Engineer: The target is hydrophobic surface binding protein A from Aspergillus: MYLLQPFLTFFLLTLTTCTPIPTPRTRDATAVINDLSKITTDLSALTKSIVAYNGGIPAALDIQVKEMVVENDLDQATRDTIAAPPFTVSESAATTTALLGLEPDVKTALVTLVQKKPLVDEARIGAIVRMNLVNLRSRTGSLSTALQNKATAVDKDTLASKTTELNAGFDTAIRVYS

The starting minibinder is: SEEIEEMKQEIRDVKPTMKEMKKETKEEVKENKKAGNKKKLKASEQKLKNIKQFLPKLDEGLEKLDEEE

Computed backbone of the complex, before any changes:
């Protein structure tokens, strides 16, 4: 039957010519961008809790939980970035912008921890703050390295330069708590 | 070094304080359950969870400081 054959042939052709099947990118730049957005949110919450800190161990416990969340977020972003294919130009720009966007909260948290050292010392948790600073420095560096390995050459240079700036800030705070 | 040992001692000194807070917080959870105060119960349960998450970090801190010596 002519009508039935053209319909079946058209159906098969539409299956073969419909749309290109997207590459599976379960740990691609979309996942990385979502991970970076979660870091942004959780780092903001951590930074706000540090700014609000007025001493004592109970408030420090709340901060410690938020710090552990940010560590886990950084680790997840790093794993997903390592698993991702190289970024397109657009993906490289988006992930680079996201990392750079963390800088205000990182700087606020670091400056505030330095300013609040007397409160931290009174609670006798300076060694724990130092440990958190070392861990966050390490995890931020690992994430930046993973992003650099997937980014365009221009964005790689931007990420490396910003990481050097962030490390200087971390190192200043670590030195205060050493 | 002397600085590393001082940091270790600081962590060791915090540990008994955290264990005592854990014990007190467990009692708060029991009291808030008996009183039926849902807001206070949620707050005390979260505090207890935070203490339980923090205690292992103290041990990790001591281990890492041993590696720095």
């Amino acid at each position: 039957m002519y009508l039935l054959q053209p319909f079946l042939t058209f159906f098969l052709l539409t299956l073969t010519t419909c749309t290109p099947i997207p590459t599976p990118r379960t740990r691609d730049a979309t996942a990385v961008i979502n991970d970076l957005s979660k870091i942004t949110t959780d780092l903001s919450a951590l930074t706000k809790s540090i700014v609000a800190y007025n001493g004592g161990i109970p408030a420090a416990l709340d901060i410690q939980v938020k710090e552990m969340v940010v560590e886990n977020d950084l680790d997840q972003a790093t794993r997903d970035t390592i698993a991702a294919p190289p970024f397109t130009v657009s993906e490289s720009a988006a992930t680079t912008t996201a990392l750079l966007g963390l800088e205000p909260d990182v700087k606020t948290a670091l400056v505030t921890l330095v300013q609040k050292k007397p409160l931290v010392d009174e609670a006798r948790i300076g060694a724990i703050v130092r440990m958190n600073l070392v861990n966050l420095r390490s995890r931020t560096g690992s994430l930046s390295t993973a992003l650099q390995n997937k980014a365009t050459a221009v964005d790689k240079d931007t990420l490396a330069s910003k990481t050097t700036e962030l490390n200087a800030g971390f190192d200043t705070a670590i030195r205060v708590y050493s | 070094s002397e600085e590393i040992e001082e940091m270790k001692q600081e962590i060791r000194d915090v540990k008994p304080t955290m264990k005592e807070m854990k014990k007190e917080t467990k009692e708060e959870v029991k009291e808030n359950k008996k009183a039926g105060n849902k807001k206070k119960l949620k707050a005390s349960e979260q505090k207890l969870k935070n203490i339980k998450q923090f205690l292992p970090k103290l041990d990790e801190g001591l281990e890492k400081l041993d590696e720095e010596e």

Analyst: All structures and binding effects here are computed predictions, not measurements.

Engineer: The first trial gives the binder arginine in place of Glu10, glycine in place of Leu58 and lysine in place of Glu68. On the target, Glu10 touches Arg124 and hydrogen-bonds to the Gly126 and Ala127 backbone, Leu58 meets Ile128, and Glu68 pairs with Arg130. I only have budget for improved binding. Does this qualify?

Analyst: It doesn't; predicted binding falls sharply, leaving no reliable pose. Both charge reversals face target arginines, and glycine can destabilise a helix, so any swap could contribute.

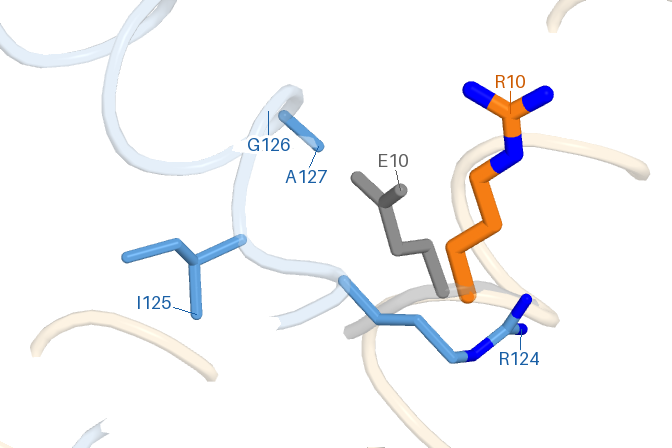
Arginine (orange) in place of Glu10 (gray), overlaid on the parent pose beside target residues Arg124 to Ala127 (blue). These views use one predicted model apiece and draw its polar contacts as dashes; a bond that most other predictions lack is treated as absent in the text.

Engineer: Characterise tryptophan in place of Glu10, glutamate in place of Val14 and serine in place of Phe54. Val14 grazes target Arg124 and Ile125; Phe54 rests against target Gln64 and Ile128.

Analyst: Severely impaired predicted binding, with placement uncertain. The swaps probably sacrifice both backbone hydrogen bonds and hydrophobic packing.

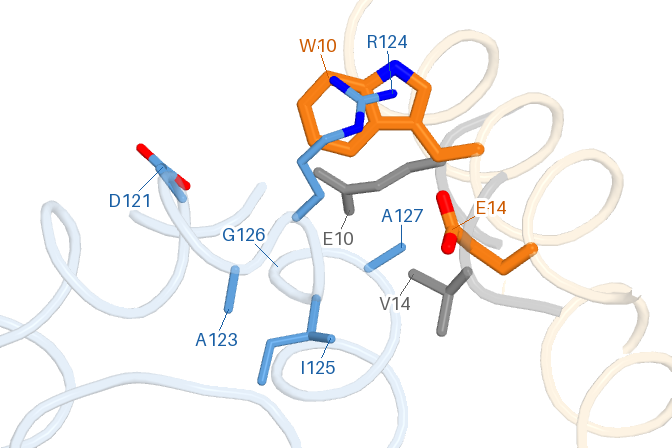
Tryptophan in place of Glu10 and glutamate in place of Val14, overlaid on the parent pose near target Arg124 and Ile125.

Engineer: Lys57 touches target Met68 and forms a salt bridge with target Glu71. True or false: leucine in place of Lys57 costs binding.

Analyst: True, the predicted loss is large, and no dependable pose remains. Leucine cannot form that salt bridge, which suggests the charge matters.

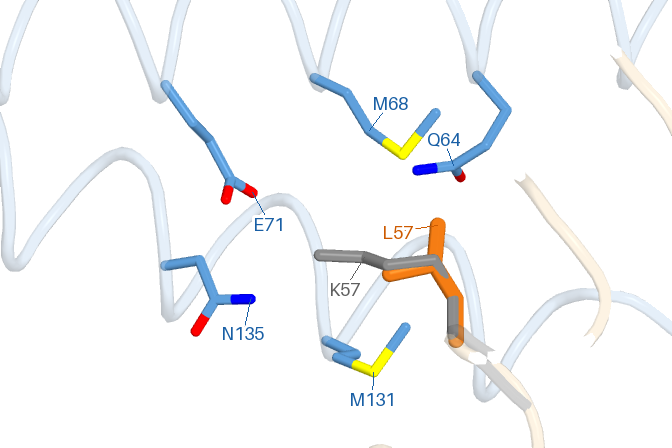
Leucine in place of Lys57, overlaid on the parent pose near target Met68 and Glu71.

Engineer: Do lysine in place of Glu3 and alanine in place of Glu67 earn my budget? Neither glutamate has a steady target contact.

Analyst: They do; predicted binding rises, and this becomes the parent sequence. Lys3 reaches target Ser178, while Ala67 stays unengaged. The new contact or the reduced negative charge may help.

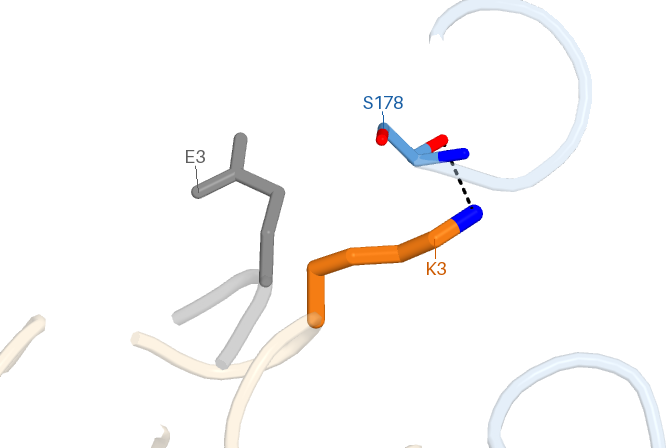
Lysine in place of Glu3, beside target Ser178.

Engineer: Characterise lysine in place of Glu10, serine in place of Asp13 and phenylalanine in place of Val14. The originals engage the target's backbone, Arg124 and Ile128, respectively.

Analyst: Greatly weakened binding is predicted, without a settled pose. Removing two acids beside target Arg124 plausibly costs hydrogen bonds and Asp13's salt bridge.

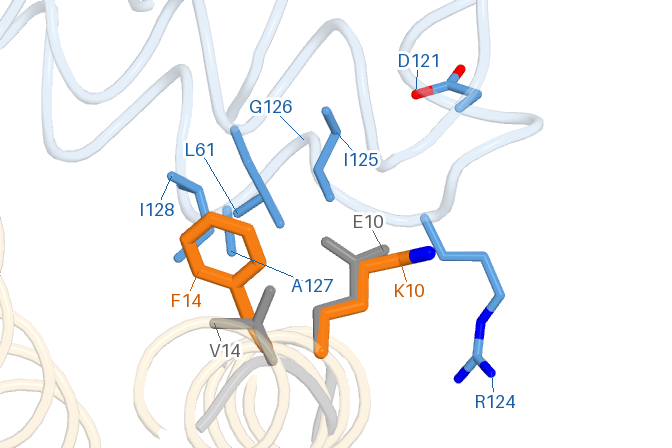
Lysine in place of Glu10 and phenylalanine in place of Val14, overlaid on the parent pose near target Arg124 and Ile128.

Engineer: True or false: threonine in place of Glu10, the backbone's partner, and valine in place of Met21, which touches target Leu61, cost binding.

Analyst: True, modelled binding drops steeply, and the pose is uncertain. Short, neutral threonine probably cannot reproduce glutamate's hydrogen bonds, though neither swap is isolated.

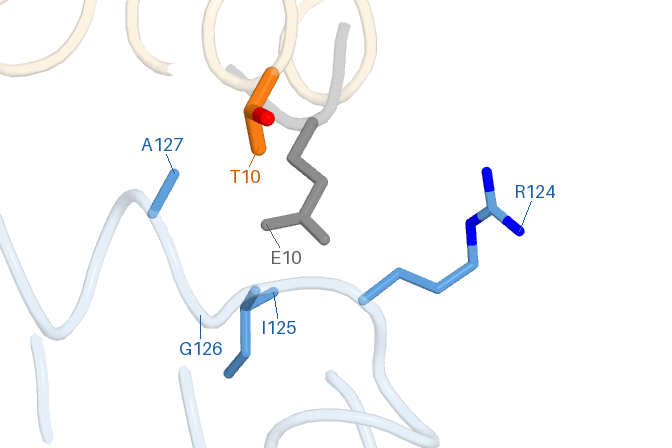
Threonine in place of Glu10, near target Gly126 and Ala127.

Engineer: Next come histidine in place of Lys3, serine in place of Met7 and tyrosine in place of Phe54. On the target, Lys3 touches Ser178, Met7 touches Ala127, and Phe54 contacts Gln64, Met68, Ile128 and Met131. Worth funding?

Analyst: No; expected binding is far lower, with no trustworthy placement. Serine offers less packing, and tyrosine may bury a hydroxyl among largely nonpolar neighbours.

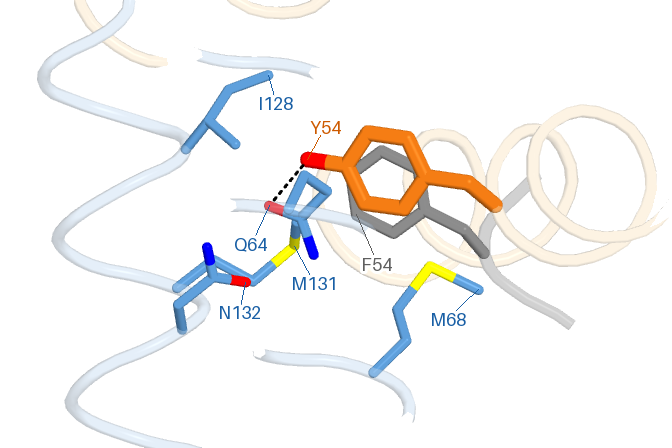
Tyrosine in place of Phe54, among target Gln64, Met68, Ile128 and Met131.

Engineer: Characterise valine in place of Met7 and threonine in place of Met21. The methionines lie against target Ala127 and Leu61, respectively.

Analyst: Heavily impaired predicted binding, and no clear pose. Both replacements are shorter and beta-branched, which could reduce reach and helix stability.

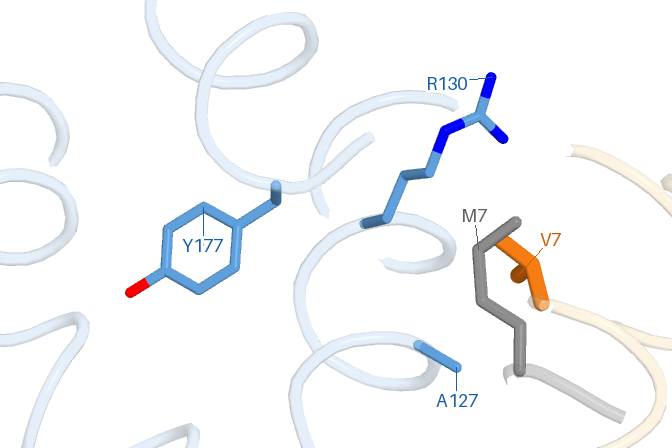
Valine in place of Met7, near target Ala127 and Arg130.

Engineer: Take leucine in place of Lys3, tryptophan in place of Val14 and arginine in place of Lys57. On the target, Lys3 meets Ser178, Val14 meets Ile128, and Lys57 meets Met68 and Glu71. True or false: binding suffers.

Analyst: False; predicted binding improves, giving a new parent sequence. Trp14 spans target Ile57, Ala60, Leu61, Ile125 and Ile128 and hydrogen-bonds to Gln64. Leu3 loses target Ser178, while Arg57 keeps the salt bridge. Filling that hydrophobic patch may explain the gain, although three swaps arrive together.

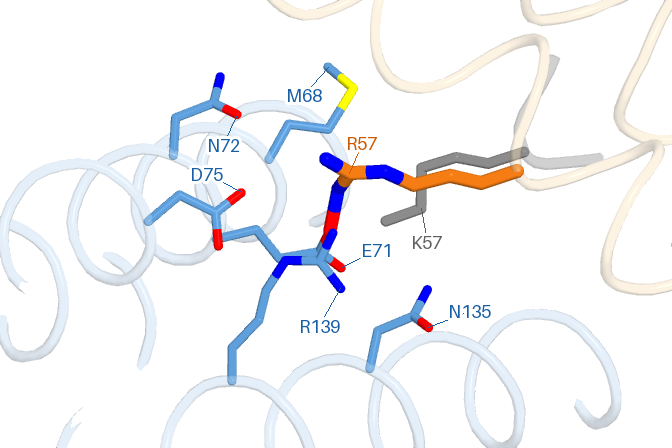
Arginine in place of Lys57, near target Glu71 and Arg139.

Engineer: Do serine in place of Glu10, glutamine in place of Asn50 and leucine in place of Phe54 qualify for funding? On the target, Glu10 holds the backbone, Asn50 touches Met68 and hydrogen-bonds to Asn72, and Phe54 contacts Gln64, Met68 and Met131.

Analyst: They don't; computed binding plunges, with no convincing pose. Lost hydrogen bonds and lost aromatic packing are both plausible causes.

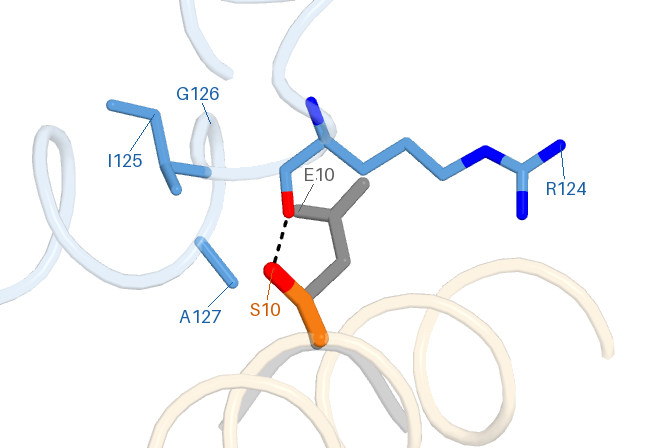
Serine in place of Glu10, near target Gly126 and Ala127.

Engineer: Characterise valine in place of Trp14, phenylalanine in place of Met18 and alanine in place of Asp66. Trp14 fills the hydrophobic patch, Met18 touches target Gln64 and Met68, and Asp66 has no regular partner.

Analyst: Impaired predicted binding. The binder shifts, Val14 only skims the patch, and Phe18 meets target Ile57 and Leu61. Altered packing may be responsible, but no single swap can be blamed.

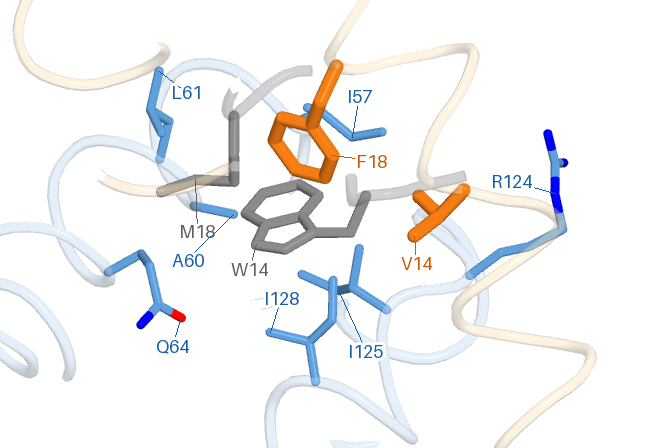
Valine in place of Trp14 and phenylalanine in place of Met18, near target Ile57, Leu61 and Ile128.

Engineer: Consider proline in place of Asp13, methionine in place of Ile51 and glutamine in place of Arg57. Asp13 now lacks a steady contact, Ile51 brushes target Met68, and Arg57 pairs with target Glu71. True or false: binding is lost.

Analyst: True, by a wide predicted margin, and the pose is unresolved. Proline probably disrupts the first helix, and glutamine gives up the salt bridge.

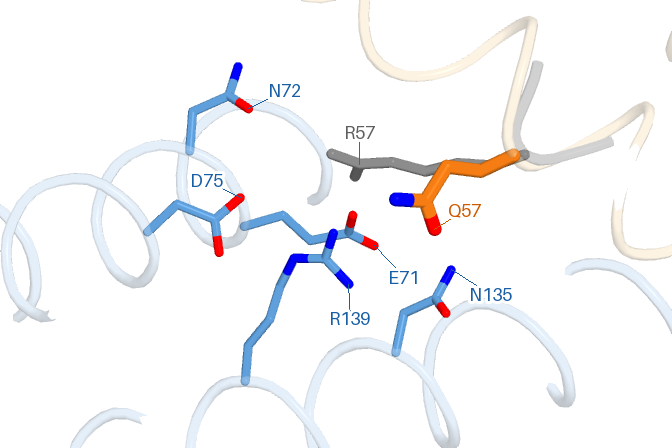
Glutamine in place of Arg57, overlaid on the parent pose near target Glu71 and Arg139.

Engineer: Does lysine in place of Arg57 alone make my budget? The arginine pairs with target Glu71, close to the target's positive Arg139.

Analyst: It does; predicted binding goes up, and lysine enters the parent sequence. It has the same salt bridge and like-charged neighbour, so the contacts don't explain the gain.

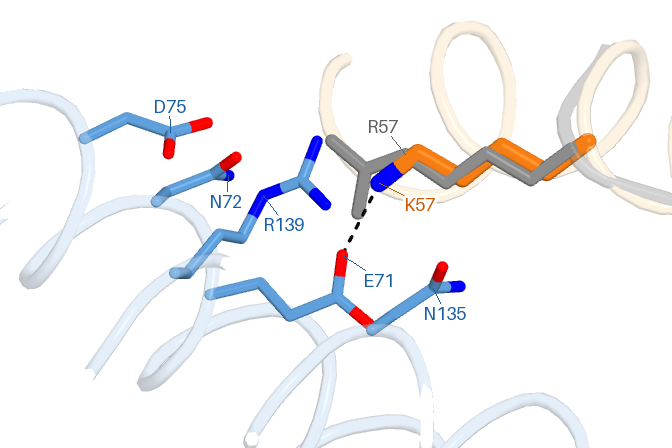
Lysine in place of Arg57, near target Glu71 and Arg139.

Engineer: Characterise lysine in place of Leu3, glycine in place of Pro16 and valine in place of Met21. Only Met21 consistently touches the target, at Leu61 and Val65.

Analyst: Improved predicted binding; all three join the parent sequence. Lys3 hydrogen-bonds to the backbone of target Ser178, Val21 keeps target Leu61, and Met7 gains target Arg130. Removing proline may also relax the helix. Valine's acceptance here points toward Thr10 as the problem in their earlier pairing.

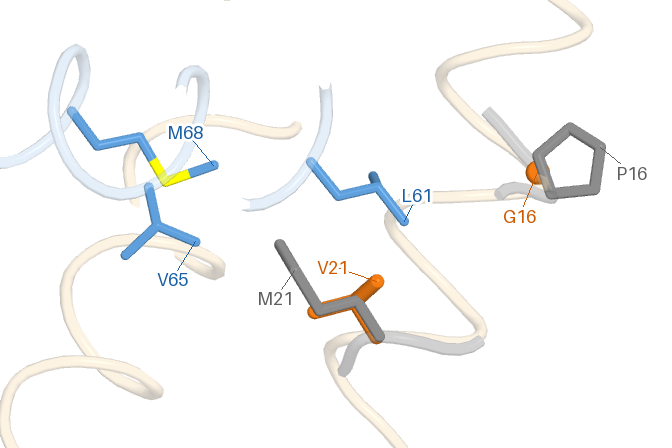
Valine in place of Met21 and glycine in place of Pro16, with target Leu61 and Val65.

Engineer: True or false: valine in place of Trp14, on the hydrophobic patch, and aspartate in place of Asn50, against target Met68, cost binding.

Analyst: False; predicted binding is about level, and the parent sequence stays. Val14 keeps only target Ile128, but Asp50, Met18 and Gln53 pick up target Val65, Leu61 and Met68, respectively. These contacts may compensate for the missing ring.

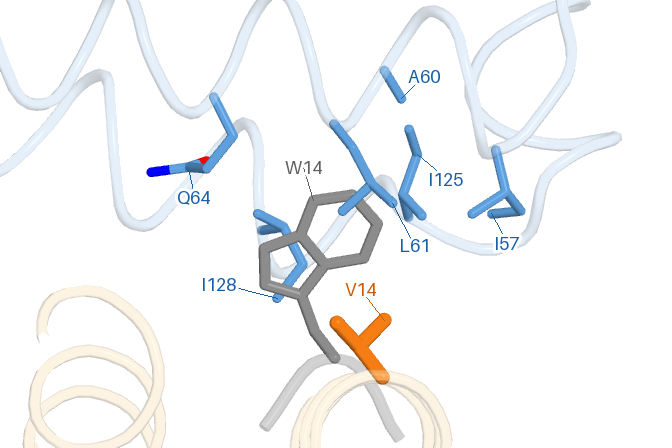
Valine in place of Trp14, near target Leu61, Gln64 and Ile128.

Engineer: Should I fund threonine in place of Lys3, threonine in place of Trp14 and methionine in place of Ile51? The originals contact the target's Ser178, hydrophobic patch and Met68, respectively.

Analyst: No; modelled binding is far weaker. The pose moves, Thr3 and Met51 lack steady contacts, and Thr14 retains only target Ile128. The losses probably add up.

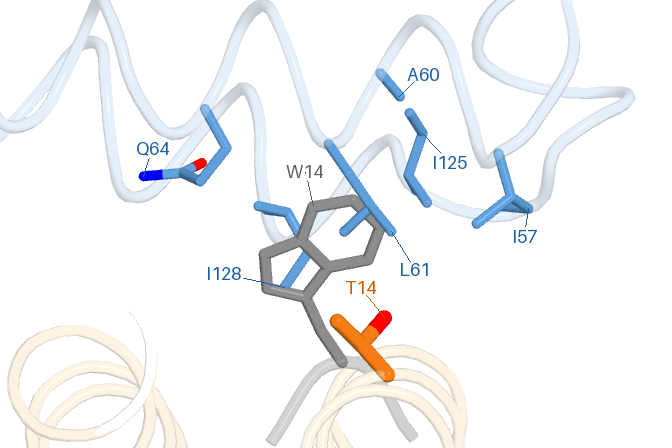
Threonine in place of Trp14, near target Leu61, Gln64 and Ile128.

Engineer: Characterise valine in place of Met7, arginine in place of Phe54 and lysine in place of Leu58. On the target, Met7 touches Ala127 and Arg130, Phe54 covers Gln64, Met68 and Met131, and Leu58 meets Met131.

Analyst: Drastically impaired predicted binding, with no credible pose. Burying two charges against methionines is probably costly, and valine may again fall short.

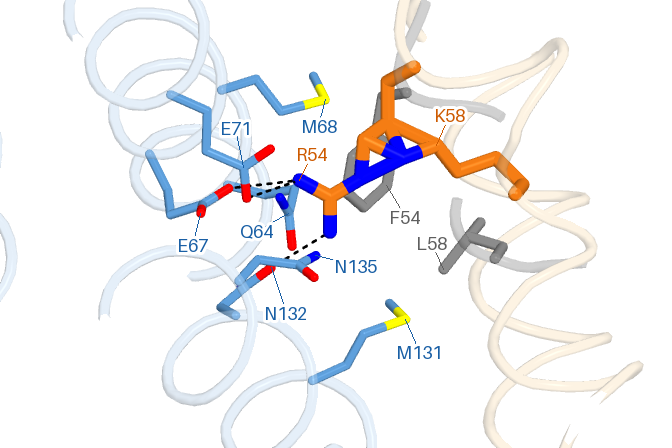
Arginine in place of Phe54 and lysine in place of Leu58, overlaid on the parent pose near target Met68 and Met131.

Engineer: Which design ranks best overall?

Analyst: The one carrying Lys3, Trp14, Gly16, Val21 and Ala67, predicted to bind far better than the start: SEKIEEMKQEIRDWKGTMKEVKKETKEEVKENKKAGNKKKLKASEQKLKNIKQFLPKLDEGLEKLDAEE

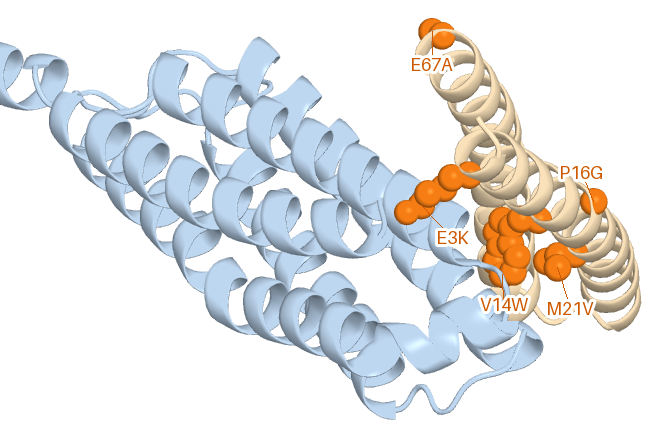
The final complex, with the target pale blue, the binder pale orange and side chains that differ from the start as orange spheres.

Engineer: What does this target want from a binder?

Analyst: The predictions favor a hydrophobic face flanked by charged anchors. Glu10 holds the target backbone at Gly126 and Ala127, while Lys57 pairs with target Glu71 and outranks both arginine and leucine in single swaps. Lys3 reaches target Ser178, and Glu68 pairs with target Arg130.

Between them, the predictions favor Trp14 across the target patch around Leu61 and Ile128, although valine keeps pace when accompanied by Asp50. Nonpolar Met18, Ile51, Phe54 and Leu58 cover target Met68 and Met131, with Met7 and Ile11 on target Ala127.

They disfavor replacing Glu10, neutralising position 57, shortening Met7 or making the hydrophobic face polar, though most of that evidence comes from combined swaps.